# Minibinder design against a Kribbella lipoprotein

Target, a Kribbella lipoprotein (possibly a single domain): MLLLLAVGCASLTGCGPGQSGMIGLSVDDAGRTIVVLQDCKGDIDKLKLVMLGRLKTDPETVLVEWSNPKSPKGVVQFPLVEGAGKWKPQSPVPEFDVTRHYQLRGKKENDWSNAIDITFTPTELKDLQPGQVLRWKRGLGEANEIVTMDEYTPKDCG

Starting minibinder: MTLIEKAFYIAFKAWIQVTKLQNTDDPNDKKYYKRKAKKLVKELEKVVKEIESDEKLKQKYAKELQILYEYLKEYKKILKN

A model of the two together, with the target as the first chain:
Amino acid sequence: MLLLLAVGCASLTGCGPGQSGMIGLSVDDAGRTIVVLQDCKGDIDKLKLVMLGRLKTDPETVLVEWSNPKSPKGVVQFPLVEGAGKWKPQSPVPEFDVTRHYQLRGKKENDWSNAIDITFTPTELKDLQPGQVLRWKRGLGEANEIVTMDEYTPKDCG
Amino acid sequence: MTLIEKAFYIAFKAWIQVTKLQNTDDPNDKKYYKRKAKKLVKELEKVVKEIESDEKLKQKYAKELQILYEYLKEYKKILKN
């Protein structure tokens, strides 16, 4: 009760009001790419799959959108291509082009960005094995990293 | 991982460093990103040369090679100085 004003989350880890979660990518035993959405506040209700420009000044293209107006708190997993429940893609997910890189973005309705996006290549998806999650590593020299599901899920959300 | 997949993966890693270089004002971070990007560009050049040296791969991936040449050209331009 006394902590409602002191933190933005239930712990002393510094999880603040601006952090809404993160997006990871995993694979199931059938080889399907699985979206792993960690929604810290239950307010991520849109996803976009974007093909990024080759150069900074090149335009990007929104390829696919998802909308789930009643977003759940916690970790949600669903197949990228097939979708599940209200996380059905609003257009077909294309085959990825090895020469391009892509970003999966999560946002709260009427906000700009509330989840840590994942930027990836098709090669990184091809190399995933069941039990692994591809996530964006923060900091200098970051690229994606592969972690276990346990490493992915618990630390940064209350 | 095929040679062409490796090339585009390295190009992506270089893209990350170049993008960060262009988006920071911190001179120490600029130095770090520039050094990392230059190393990745050299790695990319080596893989592109491997593809070019194999006539079957060179012909098979002629379009992809043109894309990689454009990446290399732009990265070198950004990393000059």

All structures and outcomes here are computed predictions, untested by experiment.

## The first helix and its partners on the third

Trial 1 combined F8->I and Y71->L, which were predicted to be highly detrimental to binding. In the starting design, the first baseline, F8 on helix 1 rested against the target's V98 and T99, and Y71 on helix 3 against its R54. With both rings gone, no reliable complex emerged, and neither swap could be singled out.

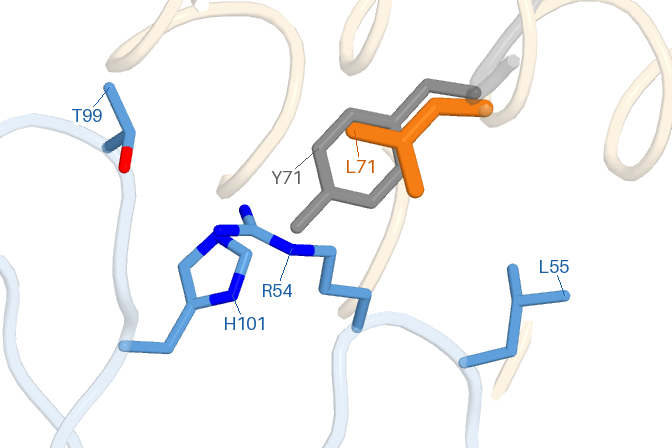
Y71->L near target R54, L55, T99 and H101, with the old side chain gray, the new one orange and target residues blue. Each close-up shows one of several predicted models, with close polar atoms joined by dashes; some don't hold up in repeat predictions, and the text doesn't count them.

In trial 2, with F12->R and E74->K, modelled binding deteriorated sharply. F12, on helix 1, had nestled among target H101, T119, F120 and T121, while E74, on helix 3, touched target L55. The pose became uncertain, perhaps because a charged arginine suited the ring's site poorly.

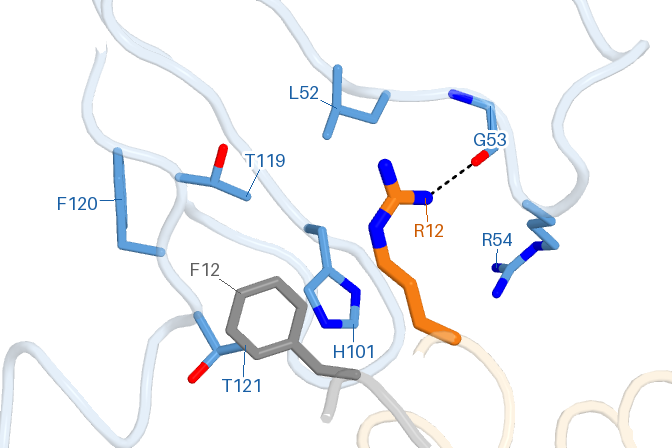
F12->R with target R54, H101, T119, F120 and T121.

With E5->K in trial 3, predicted affinity fell steeply. E5, early in helix 1, had touched target V98 and formed a salt bridge with target K126. Lysine put a positive charge beside K126, likely turning attraction into repulsion. The binder's W15 also lost its hydrogen bond to the backbone of target R54.

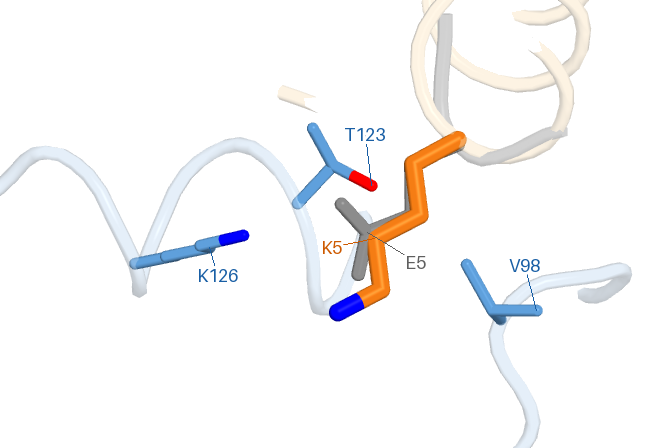
E5->K with target V98, T123 and K126.

Trial 4's E5->D and F12->Y greatly lowered computed affinity. Aspartate kept the bridge to target K126. Tyrosine hydrogen-bonded to the backbone of target T119 but lost touch with F120, and the binder's W15 again lost its hydrogen bond. Even these conservative swaps were poorly tolerated together, for reasons the contacts left unclear.

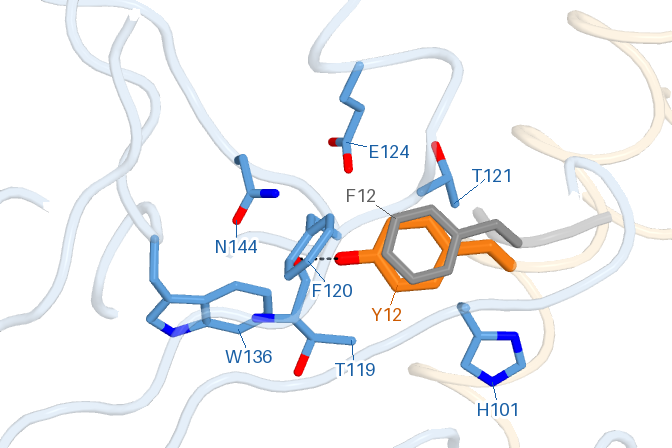
F12->Y with target H101, T119, F120 and T121.

For binding, F12->V with K20->H in trial 5 was predicted to be detrimental. Valine retained target H101 and T121 but no longer reached T119 or F120. Further along helix 1, histidine gave up K20's salt bridge with target E142 and touched target C9 instead. Either loss could have mattered.

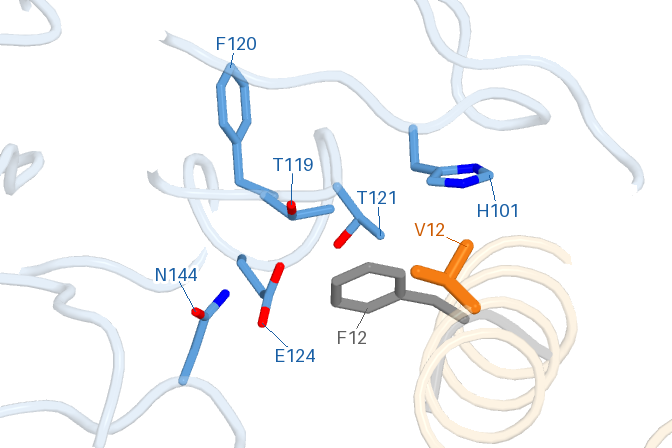
F12->V with target H101, T119, F120 and T121.

Trial 6 introduced F12->Q and I16->H, and modelled binding deteriorated. Glutamine likewise held only target H101 and T121. One helical turn away, I16 had lain against target W136 and A143, whereas histidine met T119. Making both positions more polar probably weakened their hydrophobic packing.

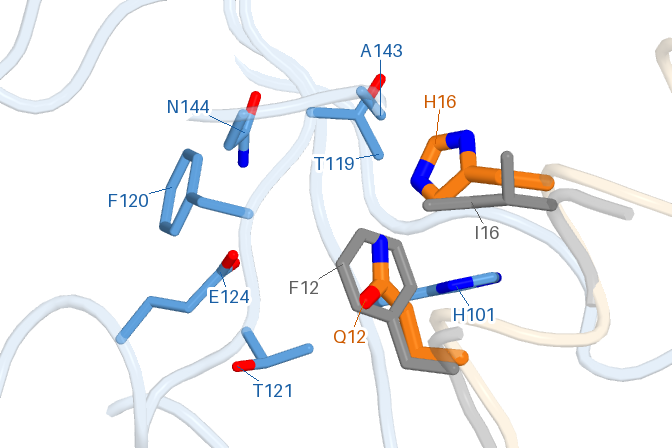
F12->Q and I16->H with target H101, T119, F120, T121 and A143.

With E5->F in trial 7, predicted affinity dropped far below the baseline. The ring still touched target V98 but could not form the salt bridge to K126. New contacts from the binder's Y71 to target T99 and H101 did not compensate. This suggested that the acid itself was valuable, since simply avoiding a positive charge was not enough.

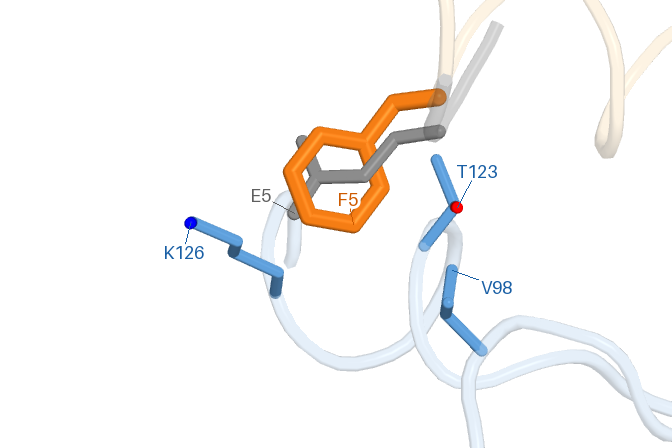
E5->F with target V98, T123 and K126.

## The first two helices and the target's L140–A143 loop

Trial 8 paired Q17->Y with Y69->K and lowered computed affinity. On helix 1, Q17 had only grazed target G141 and E142; tyrosine settled against G141 and hydrogen-bonded to its backbone. Position 69, on helix 3, had no lasting target contact either way. Elsewhere the binder lost W15's hydrogen bond, Q22's contact with target K56 and I67's with target T99, possibly offsetting the local gain.

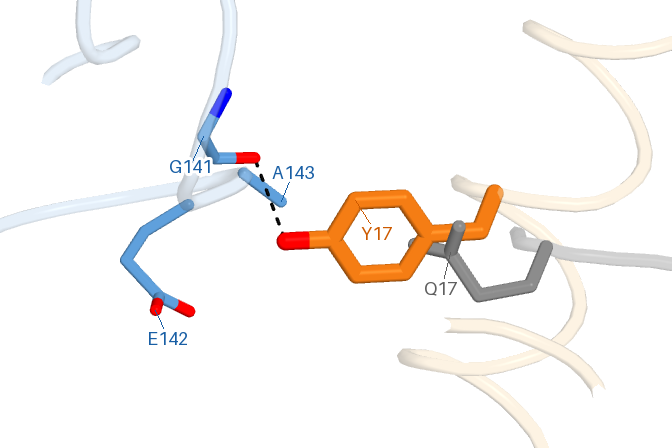
Q17->Y with target G141, E142 and A143.

Y9->Q with Q17->Y, in trial 9, was predicted to harm binding. Y9, on helix 1, had leaned on target E124, which glutamine merely brushed. Y17 again bonded to target G141, while the binder's F12 lost target F120 and its Q22 lost target K56. Both designs carrying Y17 thus fared worse, though that swap was never isolated.

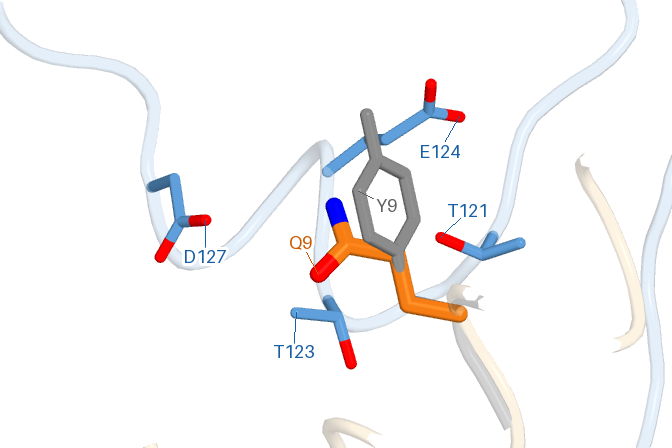
Y9->Q with target T121, T123, E124 and D127.

Under E5->W and F12->R in trial 10, modelled binding deteriorated severely. The pair removed both the acid facing target K126 and the ring beside target H101. No dependable pose remained from which to read new contacts.

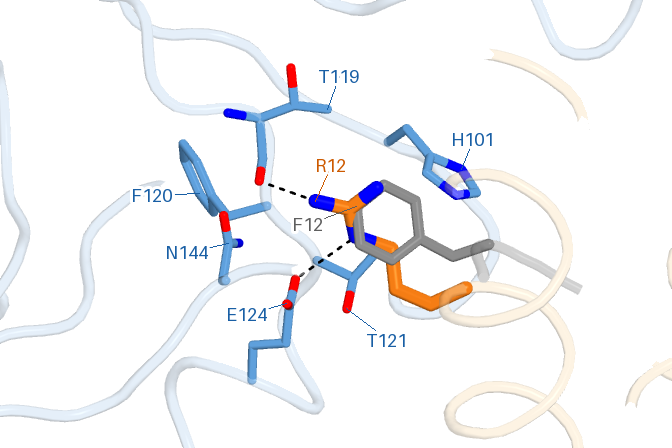
F12->R with target H101, T119, F120 and T121.

With F12->S and Y32->M in trial 11, predicted affinity fell. Serine hydrogen-bonded to target H101 but left T119, F120 and T121. On helix 2, Y32 had covered target L140 and G141, and methionine kept only L140. The binder's K13 gained a salt bridge to target E124, but the new polar contacts apparently could not make up for the lost packing.

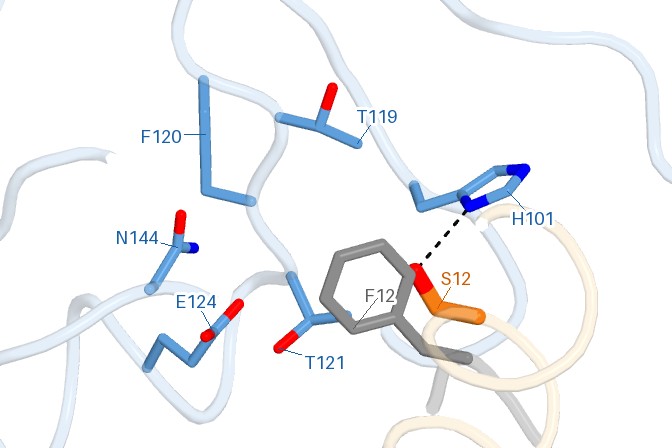
F12->S with target H101, T119, F120 and T121.

Trial 12's E5->M and F12->L lowered computed affinity by a large margin. Methionine touched target V98 and K126 without a charge to pair with the lysine. Leucine, although hydrophobic, reached only target H101 and T121. The result fitted a need for the acid, the ring or both.

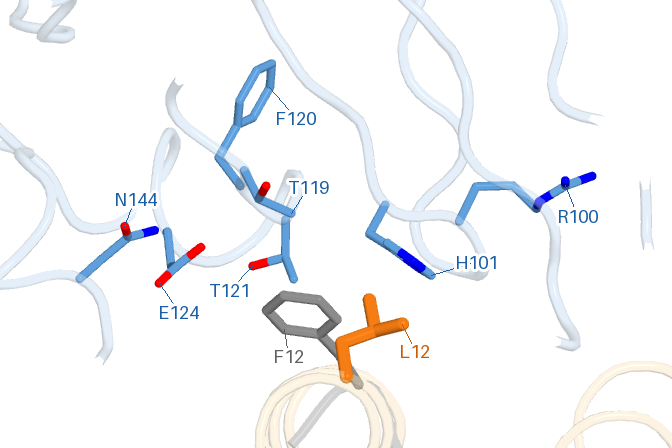
F12->L with target H101, T119, F120 and T121.

For binding, Q17->H with Y32->V in trial 13 was predicted to be about neutral. Histidine skimmed target G141 and E142 as glutamine had. Valine kept target L140 and released G141, which the binder's K36 now touched. The large ring at 32 seemed dispensable, but the starting design remained the baseline.

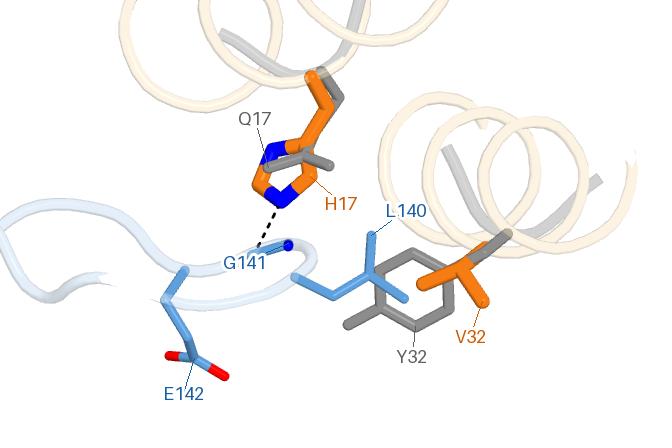
Y32->V and Q17->H with target L140, G141 and E142.

Trial 14 introduced Y9->L and Q17->N, and modelled binding improved. Leucine rested on target E124 as tyrosine had, while the shorter asparagine made no persistent target contact. The binder's W15 even lost its hydrogen bond, so the contacts did not explain the gain. Both swaps were carried forward as the new baseline.

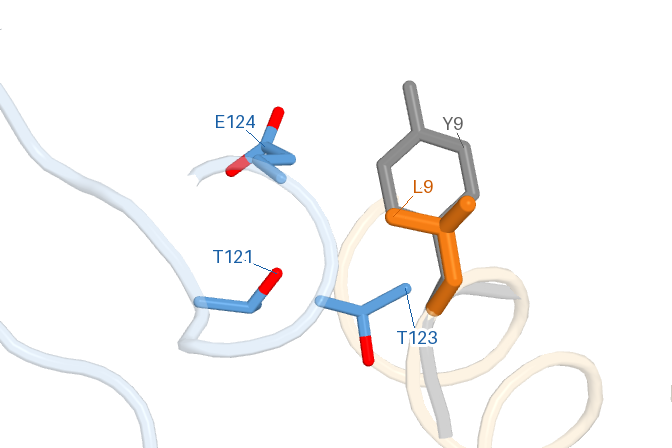
Y9->L with target T121, T123 and E124.

## Around the rim of the interface

With N23->V in trial 15, predicted affinity stayed about where it was. Late in helix 1, N23 had hydrogen-bonded to target K56 in the starting design but hardly met it in this baseline. Valine was similarly peripheral, so there was probably little to lose. The swap was not kept.

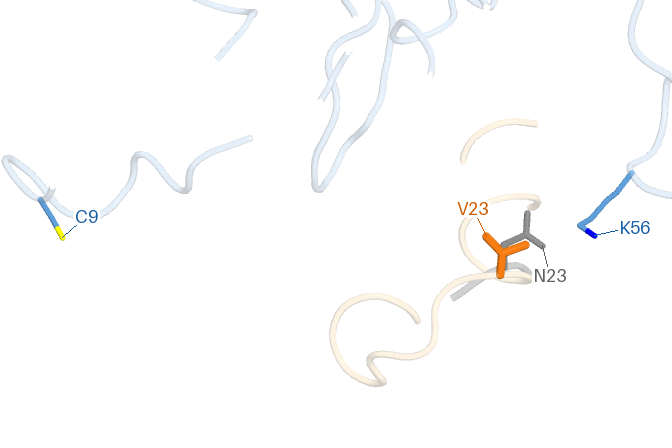
N23->V with target C9 and K56.

In trial 16, F8->M and Y32->E kept computed affinity near the baseline. Methionine held target T99 but not V98, and glutamate held target L140 but not G141. The binder's W15 regained its hydrogen bond, which may have helped balance those losses. Position 8 evidently could do without a ring in this combination, though neither swap was adopted.

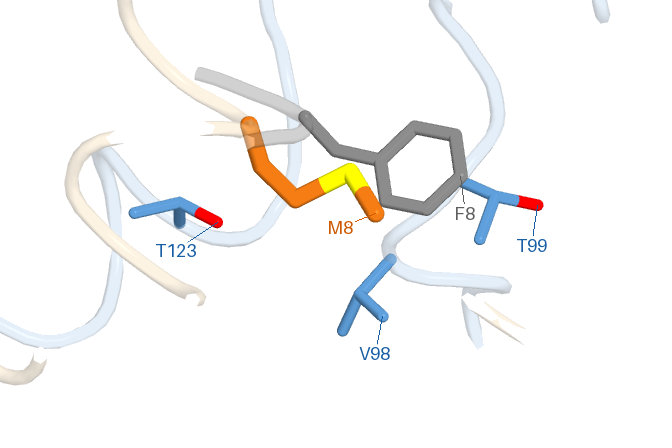
F8->M with target V98, T99 and T123.

I67->V, in trial 17, was predicted to be detrimental to binding. On helix 3, both side chains touched target R54 and T99, and the binder's Y71 even gained contacts with target T99 and H101. The contacts therefore gave no clear cause, although valine, a carbon smaller, may have filled the space less snugly.

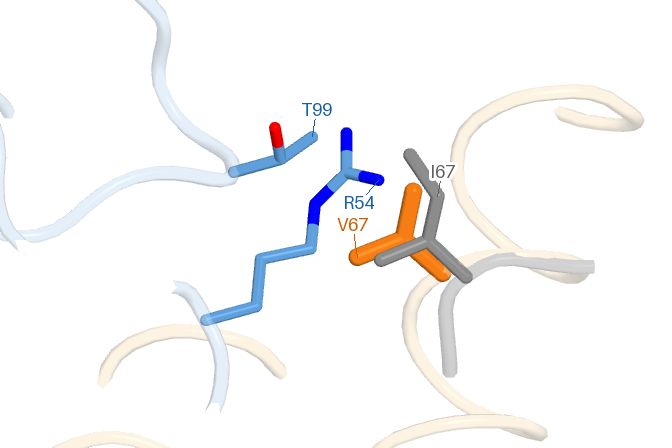
I67->V with target R54 and T99.

Trial 18 tested Y32->V alone, and modelled binding improved. Valine kept target L140, while the binder's N17 and Y33 took over contact with G141. A compact side chain may have let these neighbours approach the loop. Its neutral showing in trial 13 had come with different residues at 9 and 17. This time it joined the baseline.

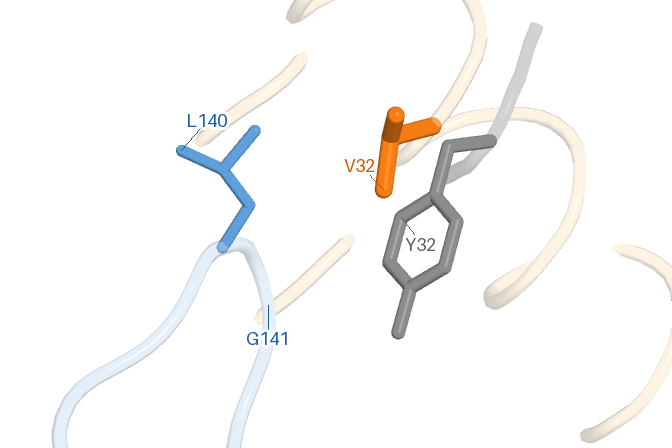
Y32->V with target L140 and G141.

With A11->N and N23->K in trial 19, predicted affinity rose. Position 11, on helix 1, only grazed target H101 before and after, and neither residue at 23 held a stable target contact. The binder's W15 recovered its hydrogen bond to the backbone of target R54, hinting at an indirect effect that could not be assigned to either swap. Both were kept.

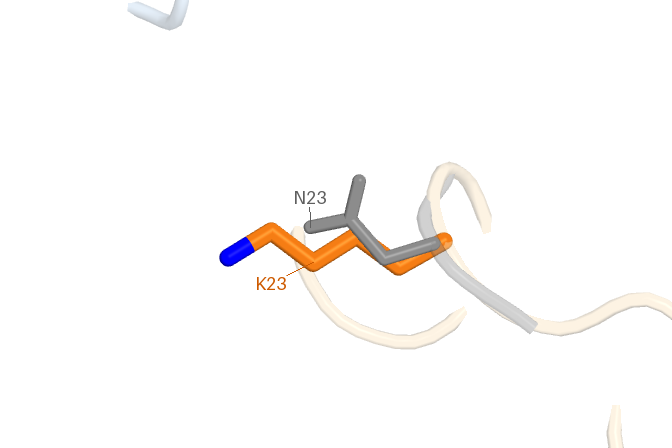
N23->K, with no target residue close enough to be drawn.

## The final complex and what the target favors

The best design was that of trial 19, carrying Y9->L, A11->N, Q17->N, N23->K and Y32->V. It was predicted to bind far better than the start, with a confidently modelled interface.

Final minibinder: MTLIEKAFLINFKAWINVTKLQKTDDPNDKKVYKRKAKKLVKELEKVVKEIESDEKLKQKYAKELQILYEYLKEYKKILKN

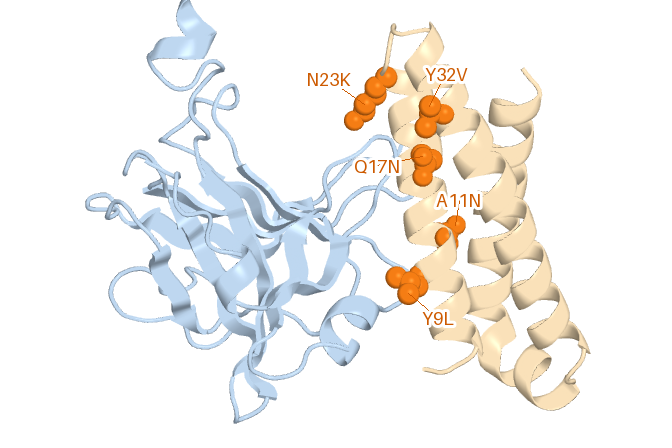
The final complex, with the target pale blue, the binder pale orange and side chains that differ from the start as orange spheres.

On helix 1, the predictions favored glutamate at binder position 5, paired with target K126, and phenylalanine at 12, spanning target H101 and T119–T121. Every design that altered either fared worse, although position 12 was never changed alone. W15, never varied, lay against target L52 and H101; its hydrogen bond came and went without consistently tracking the outcome. The best design also had hydrophobic F8, L9 and I16 against target T99, E124 and A143, respectively.

At the target's L140–E142 loop, the predictions favored a compact valine at binder position 32. In the final model, the binder's Y33 touched target L140 and G141, its N17 hydrogen-bonded to the G141 backbone, and its K36 formed a salt bridge with E142. On helix 3, isoleucine was preferred to valine at 67, with Y71 and E74 retained against target R54 and L55.

The predictions argued against a positive or uncharged side chain at 5, replacing the phenylalanine at 12, trimming 67 and, less certainly, placing tyrosine at 17. They favored preserving the central packing and the salt bridge to target K126 while varying the residues around them.